# Changing a nanobody against a YgiT-type zinc finger protein

The surface that this nanobody covered combined strands, loops and a helical stretch, with aromatic side chains lying among charged ones. It belonged to a YgiT-type zinc finger domain protein from Methanocella conradii. Every structure described here, and every gain, loss or lack of effect, was computed rather than measured.

Target sequence: MAQYRCCFCNGKRKRGKADYMIKLGEEVIIIKNVPVLICENCGERFYSLGVSRKMEKIIKAYREGTIPLAASKTILATEIAFSTNMAAFSA

Starting nanobody sequence: QVQLVESGGGLVQAGGSLRLACIASGRADDLQVMAWFRQAPGKEREFVAAIILFEDSTYYGESVKGRFTISRDNAKNTVYLQMNRLKPEDTAVYFCAASDWYSGRVSGRGTYDFWGQGTQVTVSS

In silico complex, binder last:
């Protein structure tokens, strides 16, 4: 694939960083500040092999419980079902 | 630099099942996403299913969701398509596709640089 052109819209791709969210069963992890190429025209994100291999290693370490405590931050998340009866919350 | 070979196609009755395999060779360890597309006569190539290899996430076209399952065998660089409850509308040439790069748009044909020759699946009523 051409490094500087988006294969979907032929727009220019520029270097950037983005958070990558992965759902692992009932858990969600966010890999922060992942290097990415972003298409200026359509916003599509492209990840190199080296980046993907590092993400794979992070996912494996997370599943094995070997991520150092200092290397992670736990954040709050809330799940709300679409079926929630919103009438009880109306003022 | 990557070769994809499909197998498992054939003739099957409506309601039946078939399992396709796609074996990747060459620089197969560099692949990041693999997918199945299909093409019926006179129609454009249609996205069927994809798997993102570094996280094992799977994606399906709406017409096959719930009936088809994509999976893989890491040791053999092989991806499978299990096709259940087959319909005459599933009749097509099925192509394996792969890329050594990744984006969030797995359903686009432009995502994939490597393609197999295709295997015919025919579903009779």
């Amino acid at each position: 694939m051409a490094q500087y052109r988006c294969c979907f819209c032929n727009g220019k791709r520029k270097r950037g960083k983005a958070d990558y969210m992965i759902k692992l069963g009932e858990e969600v992890i966010i890999i922060k500040n992942v290097p990415v190429l972003i298409c200026e025209n359509c916003g599509e994100r492209f990840y190199s092999l080296g980046v993907s291999r590092k993400m794979e290693k992070i996912i494996k370490a997370y599943r094995e419980g070997t991520i150092p405590l200092a290397a992670s931050k736990t954040i709050l998340a809330t799940e709300i079902a679409f079926s929630t009866n919103m009438a009880a919350f109306s003022a | 630099q990557v070769q994809l070979v499909e197998s498992g196609g054939g003739l099957v009755q409506a309601g039946g099942s078939l399992r396709l395999a796609c074996i990747a060779s060459g620089r197969a360890d560099d692949l990041q996403v693999m997918a199945w597309f299909r093409q019926a006569p006179g129609k454009e190539r249609e996205f069927v299913a994809a798997i993102i290899l570094f996280e094992d996430s799977t994606y399906y076209g709406e017409s096959v969701k719930g009936r088809f399952t994509i999976s893989r065998d890491n040791a053999k660089n092989t991806v499978y398509l299990q096709m259940n409850r087959l319909k005459p509308e599933d009749t097509a040439v099925y192509f394996c596709a792969a890329s050594d790069w990744y984006s969030g748009r797995v359903s686009g044909r432009g995502t994939y640089d490597f393609w197999g020759q295709g295997t015919q699946v025919t579903v009779s009523s």

Residues are numbered sequentially along each chain, without an antibody numbering scheme. In the starting model, the binder's CDR1 loop lay against the helical stretch, CDR2 reached from there to target Tyr20, and CDR3 ran across the strands and neighbouring loops. Each trial was made on the best design so far.

## Trial 1: L31I

With L31I, the predicted hold on the target was essentially unchanged, and the change was not kept. Neither leucine nor its isomer made a lasting contact with the target from this CDR1 position, so there was probably little to gain or lose.

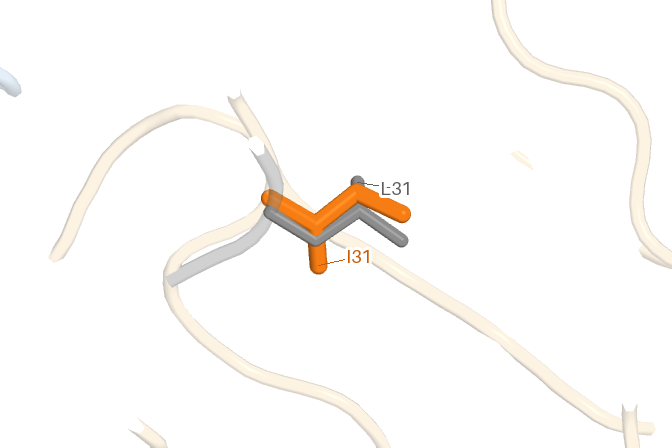
L31I is shown with no target residue near enough to draw; in all close-ups the old side chain is gray, the new one orange and target residues blue. In every panel, a dashed line is a polar contact in that particular model; the text counts only contacts that most of the models share.

## Trial 2: W101E/G110K

For W101E/G110K, predicted binding improved, and the pair was carried forward. In CDR3, Trp101 had rested against target Met1, Cys7 and Phe46. Glutamate retained the Phe46 contact and formed a salt bridge with target Arg13, trading a broad hydrophobic surface for a pairing of opposite charges.

Binder Gly110 had only grazed target Cys7 and Phe8, whereas lysine, with its long hydrocarbon stem, lay against Phe8. Binder Asp29 also gained a backbone hydrogen bond to target Arg53. Either change could have supplied the benefit.

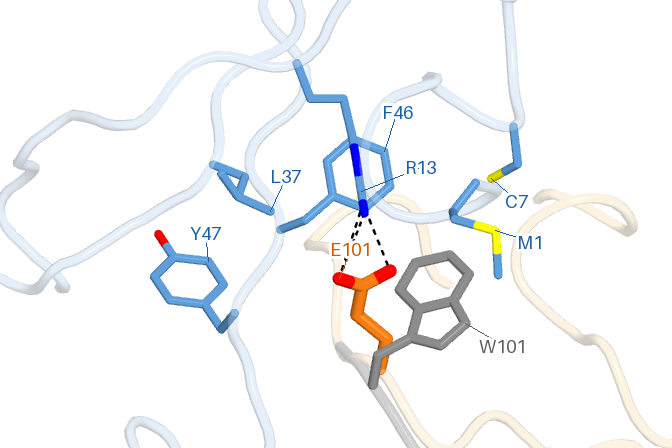
W101E is shown with target Met1, Cys7, Arg13 and Phe46.

## Trial 3: G104N

Carrying G104N, the binder was predicted to bind about as well as the best design so far, and glycine stayed. Both residues made a backbone hydrogen bond to target Glu44. This CDR3 position evidently had room for a side chain, but asparagine added no contact.

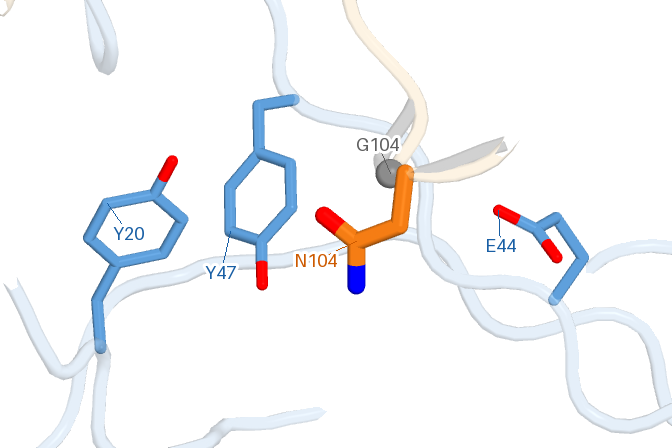
G104N is shown with target Tyr20, Glu44 and Tyr47.

## Trial 4: D100E/G104R

The calculation placed D100E/G104R above the best design so far, and both changes were kept. Binder Arg104 gave up glycine's bond to target Glu44, but lay against target Tyr20 and hydrogen-bonded to both that residue and the backbone of target Met21. Arginine's length and multiple hydrogen-bond donors suit such a reach. Next to it, binder Ser103 gained a hydrogen bond to Glu44.

Binder position 100 had no persistent target contact as either acid. Arginine was therefore the likelier contributor, although the changes were not tested apart.

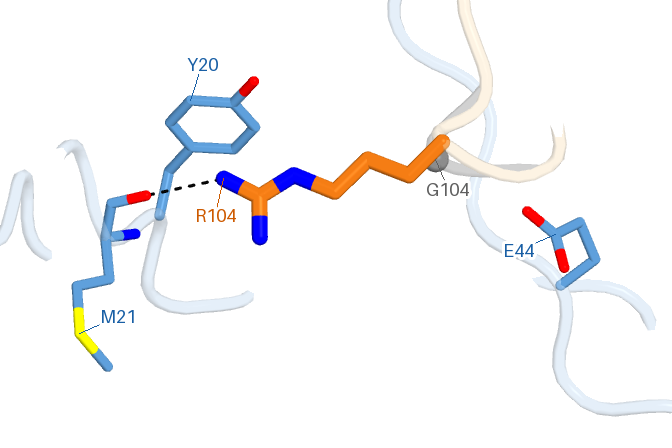
G104R is shown with target Tyr20, Met21 and Glu44.

## Trial 5: Q32F/T111L

With Q32F/T111L, the modelled hold loosened, and the pair was dropped. In CDR1, Gln32 had touched target Leu49 and hydrogen-bonded to target Ser52 and the backbone of target Tyr47. Phenylalanine lay against Leu49, Ser52 and Arg53 but could make neither bond.

In CDR3, Leu111 contacted target Phe8, as threonine had. Binder Lys110 shifted from Phe8 to target Cys7, and binder Glu55 gained contact with target Ile22. The missing hydrogen bonds suggested a cause, but this trial alone could not separate the two changes.

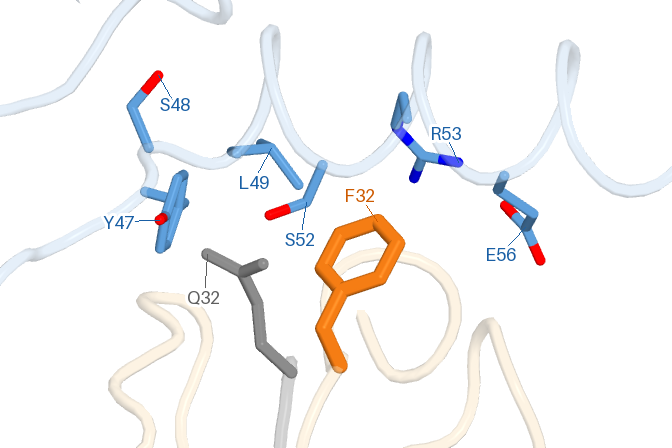
Q32F is shown with target Tyr47, Leu49, Ser52 and Arg53.

## Trial 6: D29L/F54Y

Predicted binding deteriorated with D29L/F54Y, which was not kept. In CDR1, Leu29 preserved the backbone hydrogen bond to target Arg53. In CDR2, Phe54 had nestled among target Tyr20, Ser52, Met55, Glu56 and Ile59. Tyrosine left Tyr20, Met55 and Ile59 for target Leu49 and Arg53, hydrogen-bonding to the latter. Binder Arg104 also lost its bond to Tyr20.

The added hydroxyl may have been ill suited to the hydrophobic part of this site, though removing the binder's charge at position 29 could also have mattered.

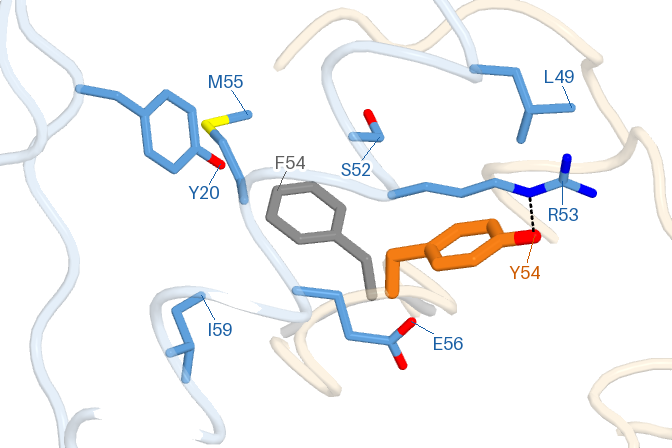
F54Y is shown with target Tyr20, Leu49, Arg53, Met55 and Ile59.

## Trial 7: S103D

Carrying S103D, the binder was severely impaired in predicted binding, and serine was retained. Binder Ser103 had sat against target Glu44 and Phe46 and hydrogen-bonded to Glu44. The variant could not be placed reliably on the target, so its contacts were unknown. Aspartate plausibly did harm by removing a hydrogen-bond donor and setting one negative charge beside another.

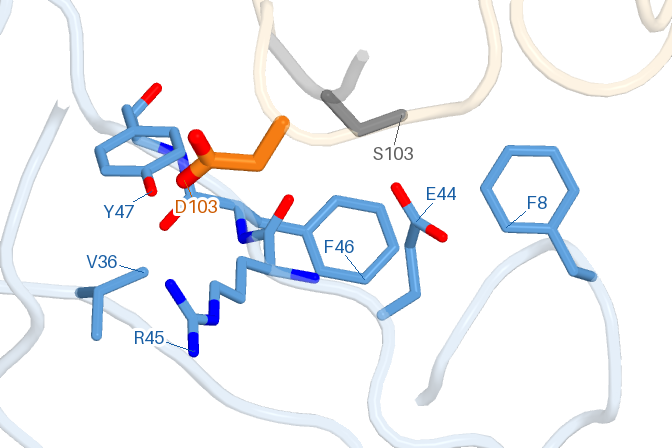
S103D, laid onto the earlier design's pose, is shown with target Glu44, Arg45 and Phe46.

## Trial 8: F54Y/R105Y

The calculation put F54Y/R105Y far below the best design so far, and it was discarded. No dependable arrangement of the complex emerged. Besides altering the CDR2 ring, the pair removed binder Arg105, which had lain against target Phe8 and Glu44. Arginine offers a hydrocarbon stem to an aromatic neighbour and a positive charge to an acidic one. Tyrosine lacks that charge, which may have contributed.

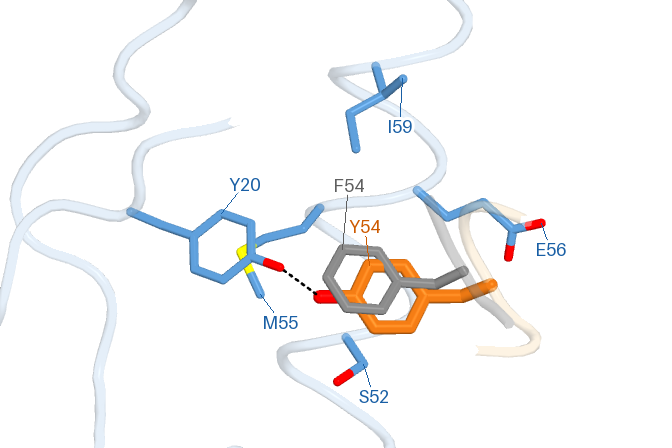
F54Y is shown with target Tyr20, Ser52, Met55, Glu56 and Ile59.

## Trial 9: F54K/R105V

With F54K/R105V, the predicted hold loosened greatly, and neither change was kept. Again the binder's placement was uncertain. Lysine replaced the ring beside target Met55 and Ile59 with a flexible, charged chain, while valine lacked arginine's reach and charge near target Glu44. Either could have been responsible.

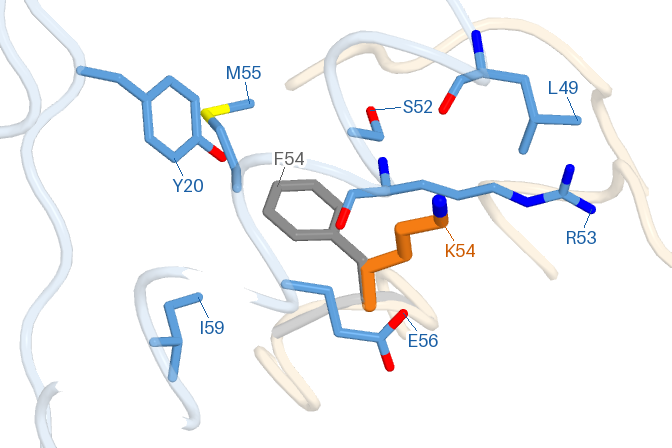
F54K, laid onto the earlier design's pose, is shown with target Tyr20, Met55, Glu56 and Ile59.

## Trial 10: Q32F

For Q32F alone, predicted binding deteriorated sharply, and glutamine stayed. As in trial 5, the ring touched target Leu49, Ser52 and Arg53, and the hydrogen bonds to target Ser52 and the Tyr47 backbone disappeared. Binder Lys110 gained contact with target Cys7. With the change now isolated, the likely lesson was that added hydrophobic surface could not replace a well-placed amide.

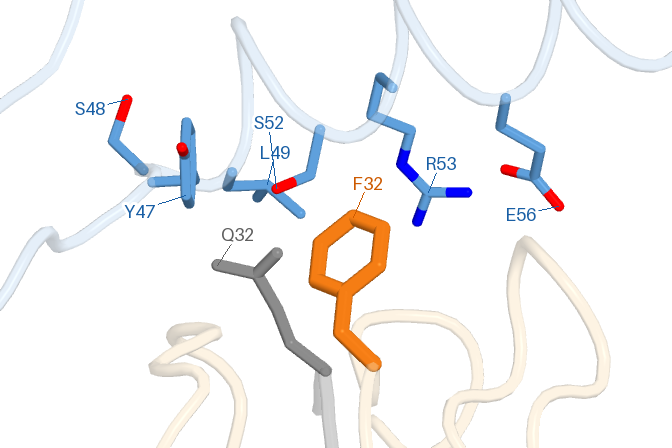
Q32F is shown with target Tyr47, Ser48, Leu49, Ser52 and Arg53.

## Trial 11: E55L

Carrying E55L, the binder was about unchanged in predicted binding, and the change was not adopted. In CDR2, Glu55 had touched and hydrogen-bonded to target Tyr20, whereas leucine only brushed Tyr20 and Ile59. Binder Phe54 lost contact with those same two target residues, and a salt bridge between binder Lys76 and target Glu56 disappeared. The contacts did not explain why these losses cost so little.

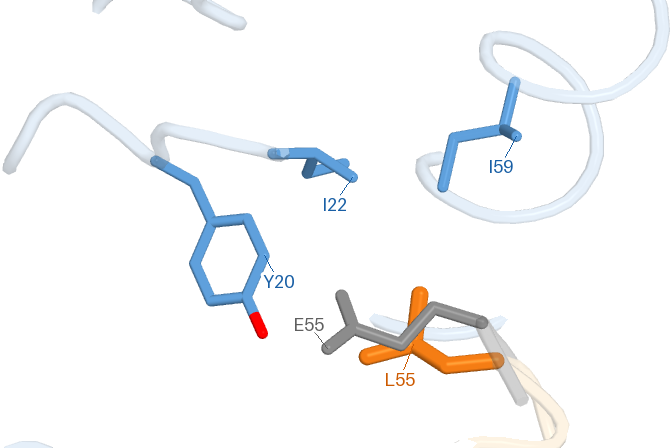
E55L is shown with target Tyr20, Ile22 and Ile59.

## Trial 12: D30W/F54Y

D30W/F54Y was computed to fall below the best design so far and was set aside. In CDR1, Asp30 had rested on target Leu49, which the much larger tryptophan scarcely reached. Binder Tyr54 repeated its shift away from target Tyr20, Met55 and Ile59 towards Leu49 and Arg53. The recurrence strengthened the case against tyrosine without clearing tryptophan.

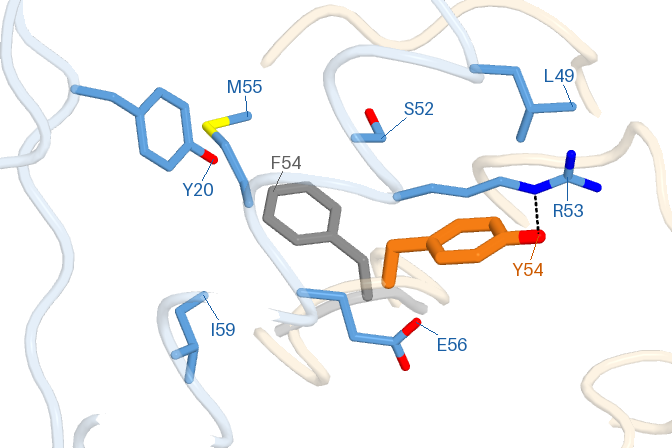
F54Y is shown with target Tyr20, Leu49, Arg53, Met55 and Ile59.

## Trial 13: F54Y/E101R

With F54Y/E101R, the modelled hold weakened drastically, and the pair was rejected. No trustworthy model of the complex resulted. Binder Glu101 had formed a salt bridge with target Arg13, and arginine would turn that attraction into repulsion. This may have compounded any cost of tyrosine at binder position 54.

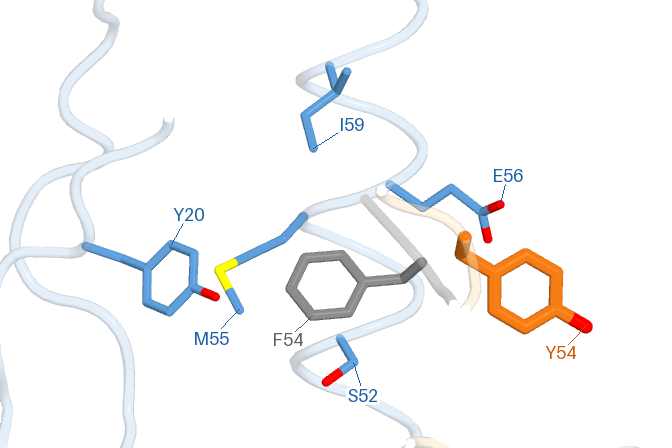
F54Y, laid onto the earlier design's pose, is shown with target Tyr20, Ser52, Met55 and Ile59.

## Trial 14: S103G/T111D

Predicted binding fell steeply with S103G/T111D, which was not carried forward. The binder had no reliable position on the target. Glycine removed the hydroxyl available to target Glu44 and could have made CDR3 more flexible, while aspartate brought a charge to the position facing target Phe8. Both were plausible liabilities.

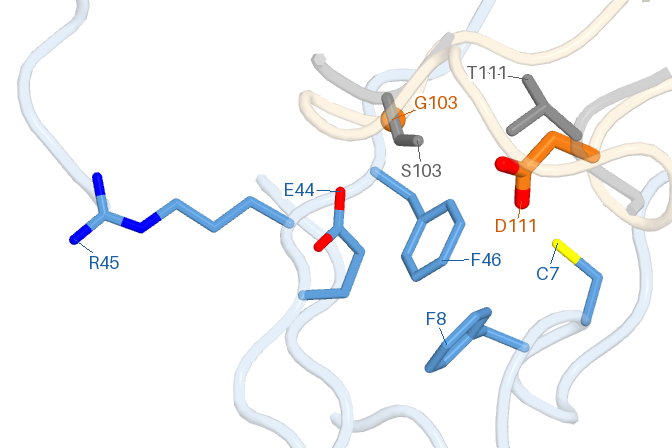
S103G/T111D is shown with target Cys7, Phe8, Glu44 and Phe46.

## Trial 15: F54V/E55H

Carrying F54V/E55H, the binder was impaired in predicted binding, and both changes were dropped. Binder Val54 still touched target Ser52, Met55 and Glu56 but no longer reached Tyr20 or Ile59. Binder His55 kept the hydrogen bond to Tyr20, added contacts with target Ile22 and Ile59, and made a backbone hydrogen bond to target Arg63. Binder Arg104 lost its bond to Tyr20. Histidine's extra contacts may have failed to offset the loss of the larger ring next door.

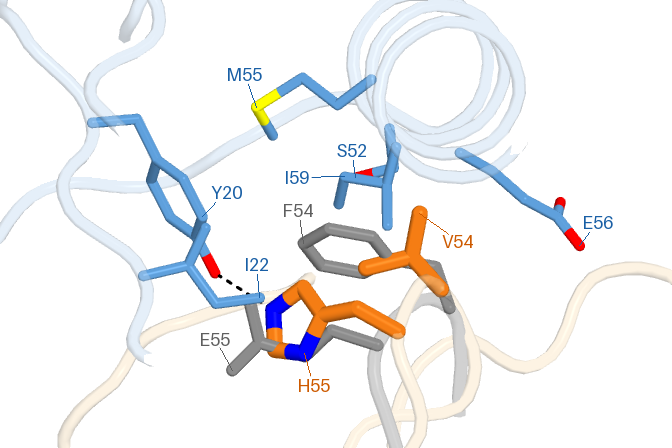
F54V/E55H is shown with target Tyr20, Ile22, Met55 and Ile59.

## Trial 16: Q32D/R105L

The calculation left Q32D/R105L far below the best design so far, and it was not kept. Its contacts could not be modelled with confidence. Aspartate is shorter than glutamine and cannot donate a side-chain hydrogen bond, so it probably matched target Ser52 and the Tyr47 backbone poorly. Leucine also removed the positive charge near target Glu44, leaving the cause unresolved.

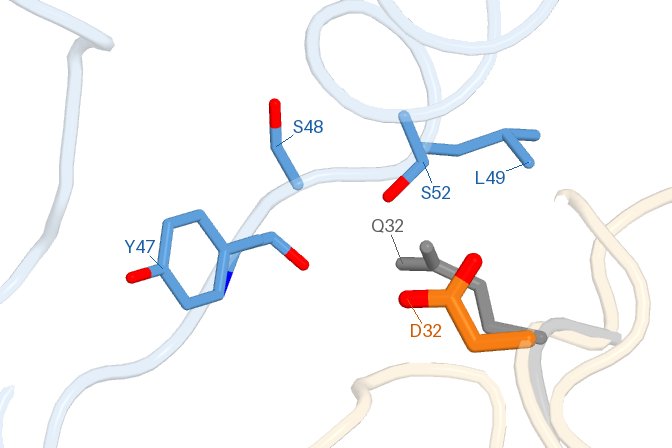
Q32D, laid onto the earlier design's pose, is shown with target Tyr47, Ser48, Leu49 and Ser52.

## Trial 17: D29N/E55I

With D29N/E55I, the predicted hold was about the same, and the pair was not adopted. Binder Asn29 kept the backbone hydrogen bond to target Arg53. Binder Ile55 touched target Tyr20 without hydrogen-bonding to it. Binder Arg104 lost its bond to Tyr20 too, and binder Phe54 lost contact with target Ile59. Together with trial 11, this suggested that these particular interactions were dispensable.

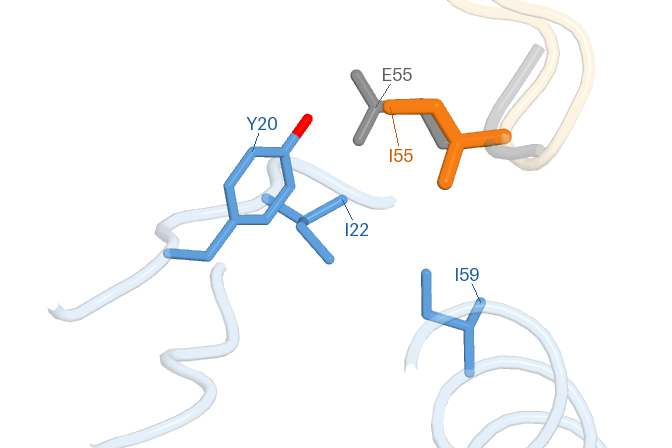
E55I is shown with target Tyr20, Ile22 and Ile59.

## Trial 18: T111L

For T111L alone, predicted binding improved, and the change was kept. Threonine and leucine both contacted target Phe8, but the larger, wholly nonpolar leucine probably suited the ring better. In trial 5, this benefit had apparently been masked by Q32F.

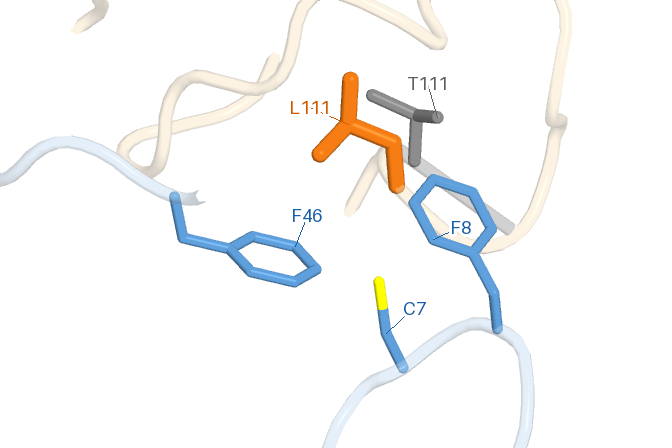
T111L is shown with target Cys7, Phe8 and Phe46.

## The resulting design

The best design overall carried D100E/W101E/G104R/G110K/T111L, all in CDR3. It was predicted to bind far better than the starting nanobody, although its interface was modelled with only moderate confidence.

Final nanobody sequence: QVQLVESGGGLVQAGGSLRLACIASGRADDLQVMAWFRQAPGKEREFVAAIILFEDSTYYGESVKGRFTISRDNAKNTVYLQMNRLKPEDTAVYFCAASEEYSRRVSGRKLYDFWGQGTQVTVSS

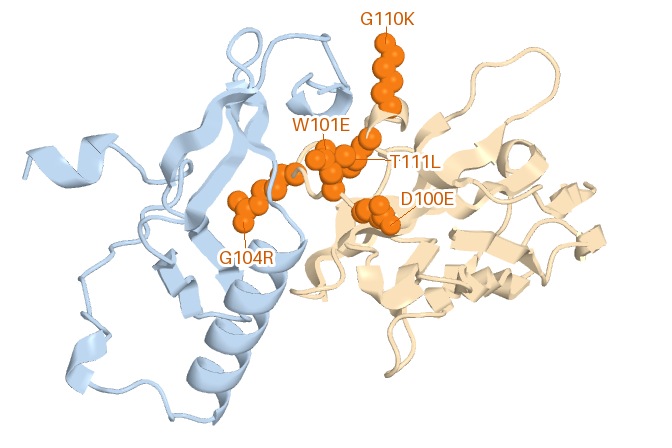
The final complex is shown with the target in pale blue, the binder in pale orange and the side chains that differ from the start as orange spheres.

## What this target wants from a binder

The clearest evidence came from single changes. The predictions favored glutamine at binder position 32, bonded to target Ser52 and the Tyr47 backbone; serine at 103, bonded to target Glu44; and leucine at 111, against target Phe8.

On the weaker evidence of paired changes, they favored phenylalanine at binder position 54, beside target Met55 and Ile59, and an acid at 101, facing target Arg13. They also favored arginine at 104, reaching target Tyr20 and Met21, and at 105, spanning target Phe8 and Glu44. Binder Tyr102 contacted target Tyr20 and paired backbones with target Tyr47, but was never varied. Binder positions 31 and 55 tolerated the aliphatic replacements tried.

The predictions argued against an aromatic ring at binder position 32 and an acid at 103. More tentatively, they disfavored replacing binder Phe54 or Arg105, a positive charge facing target Arg13, and a negative charge against target Phe8.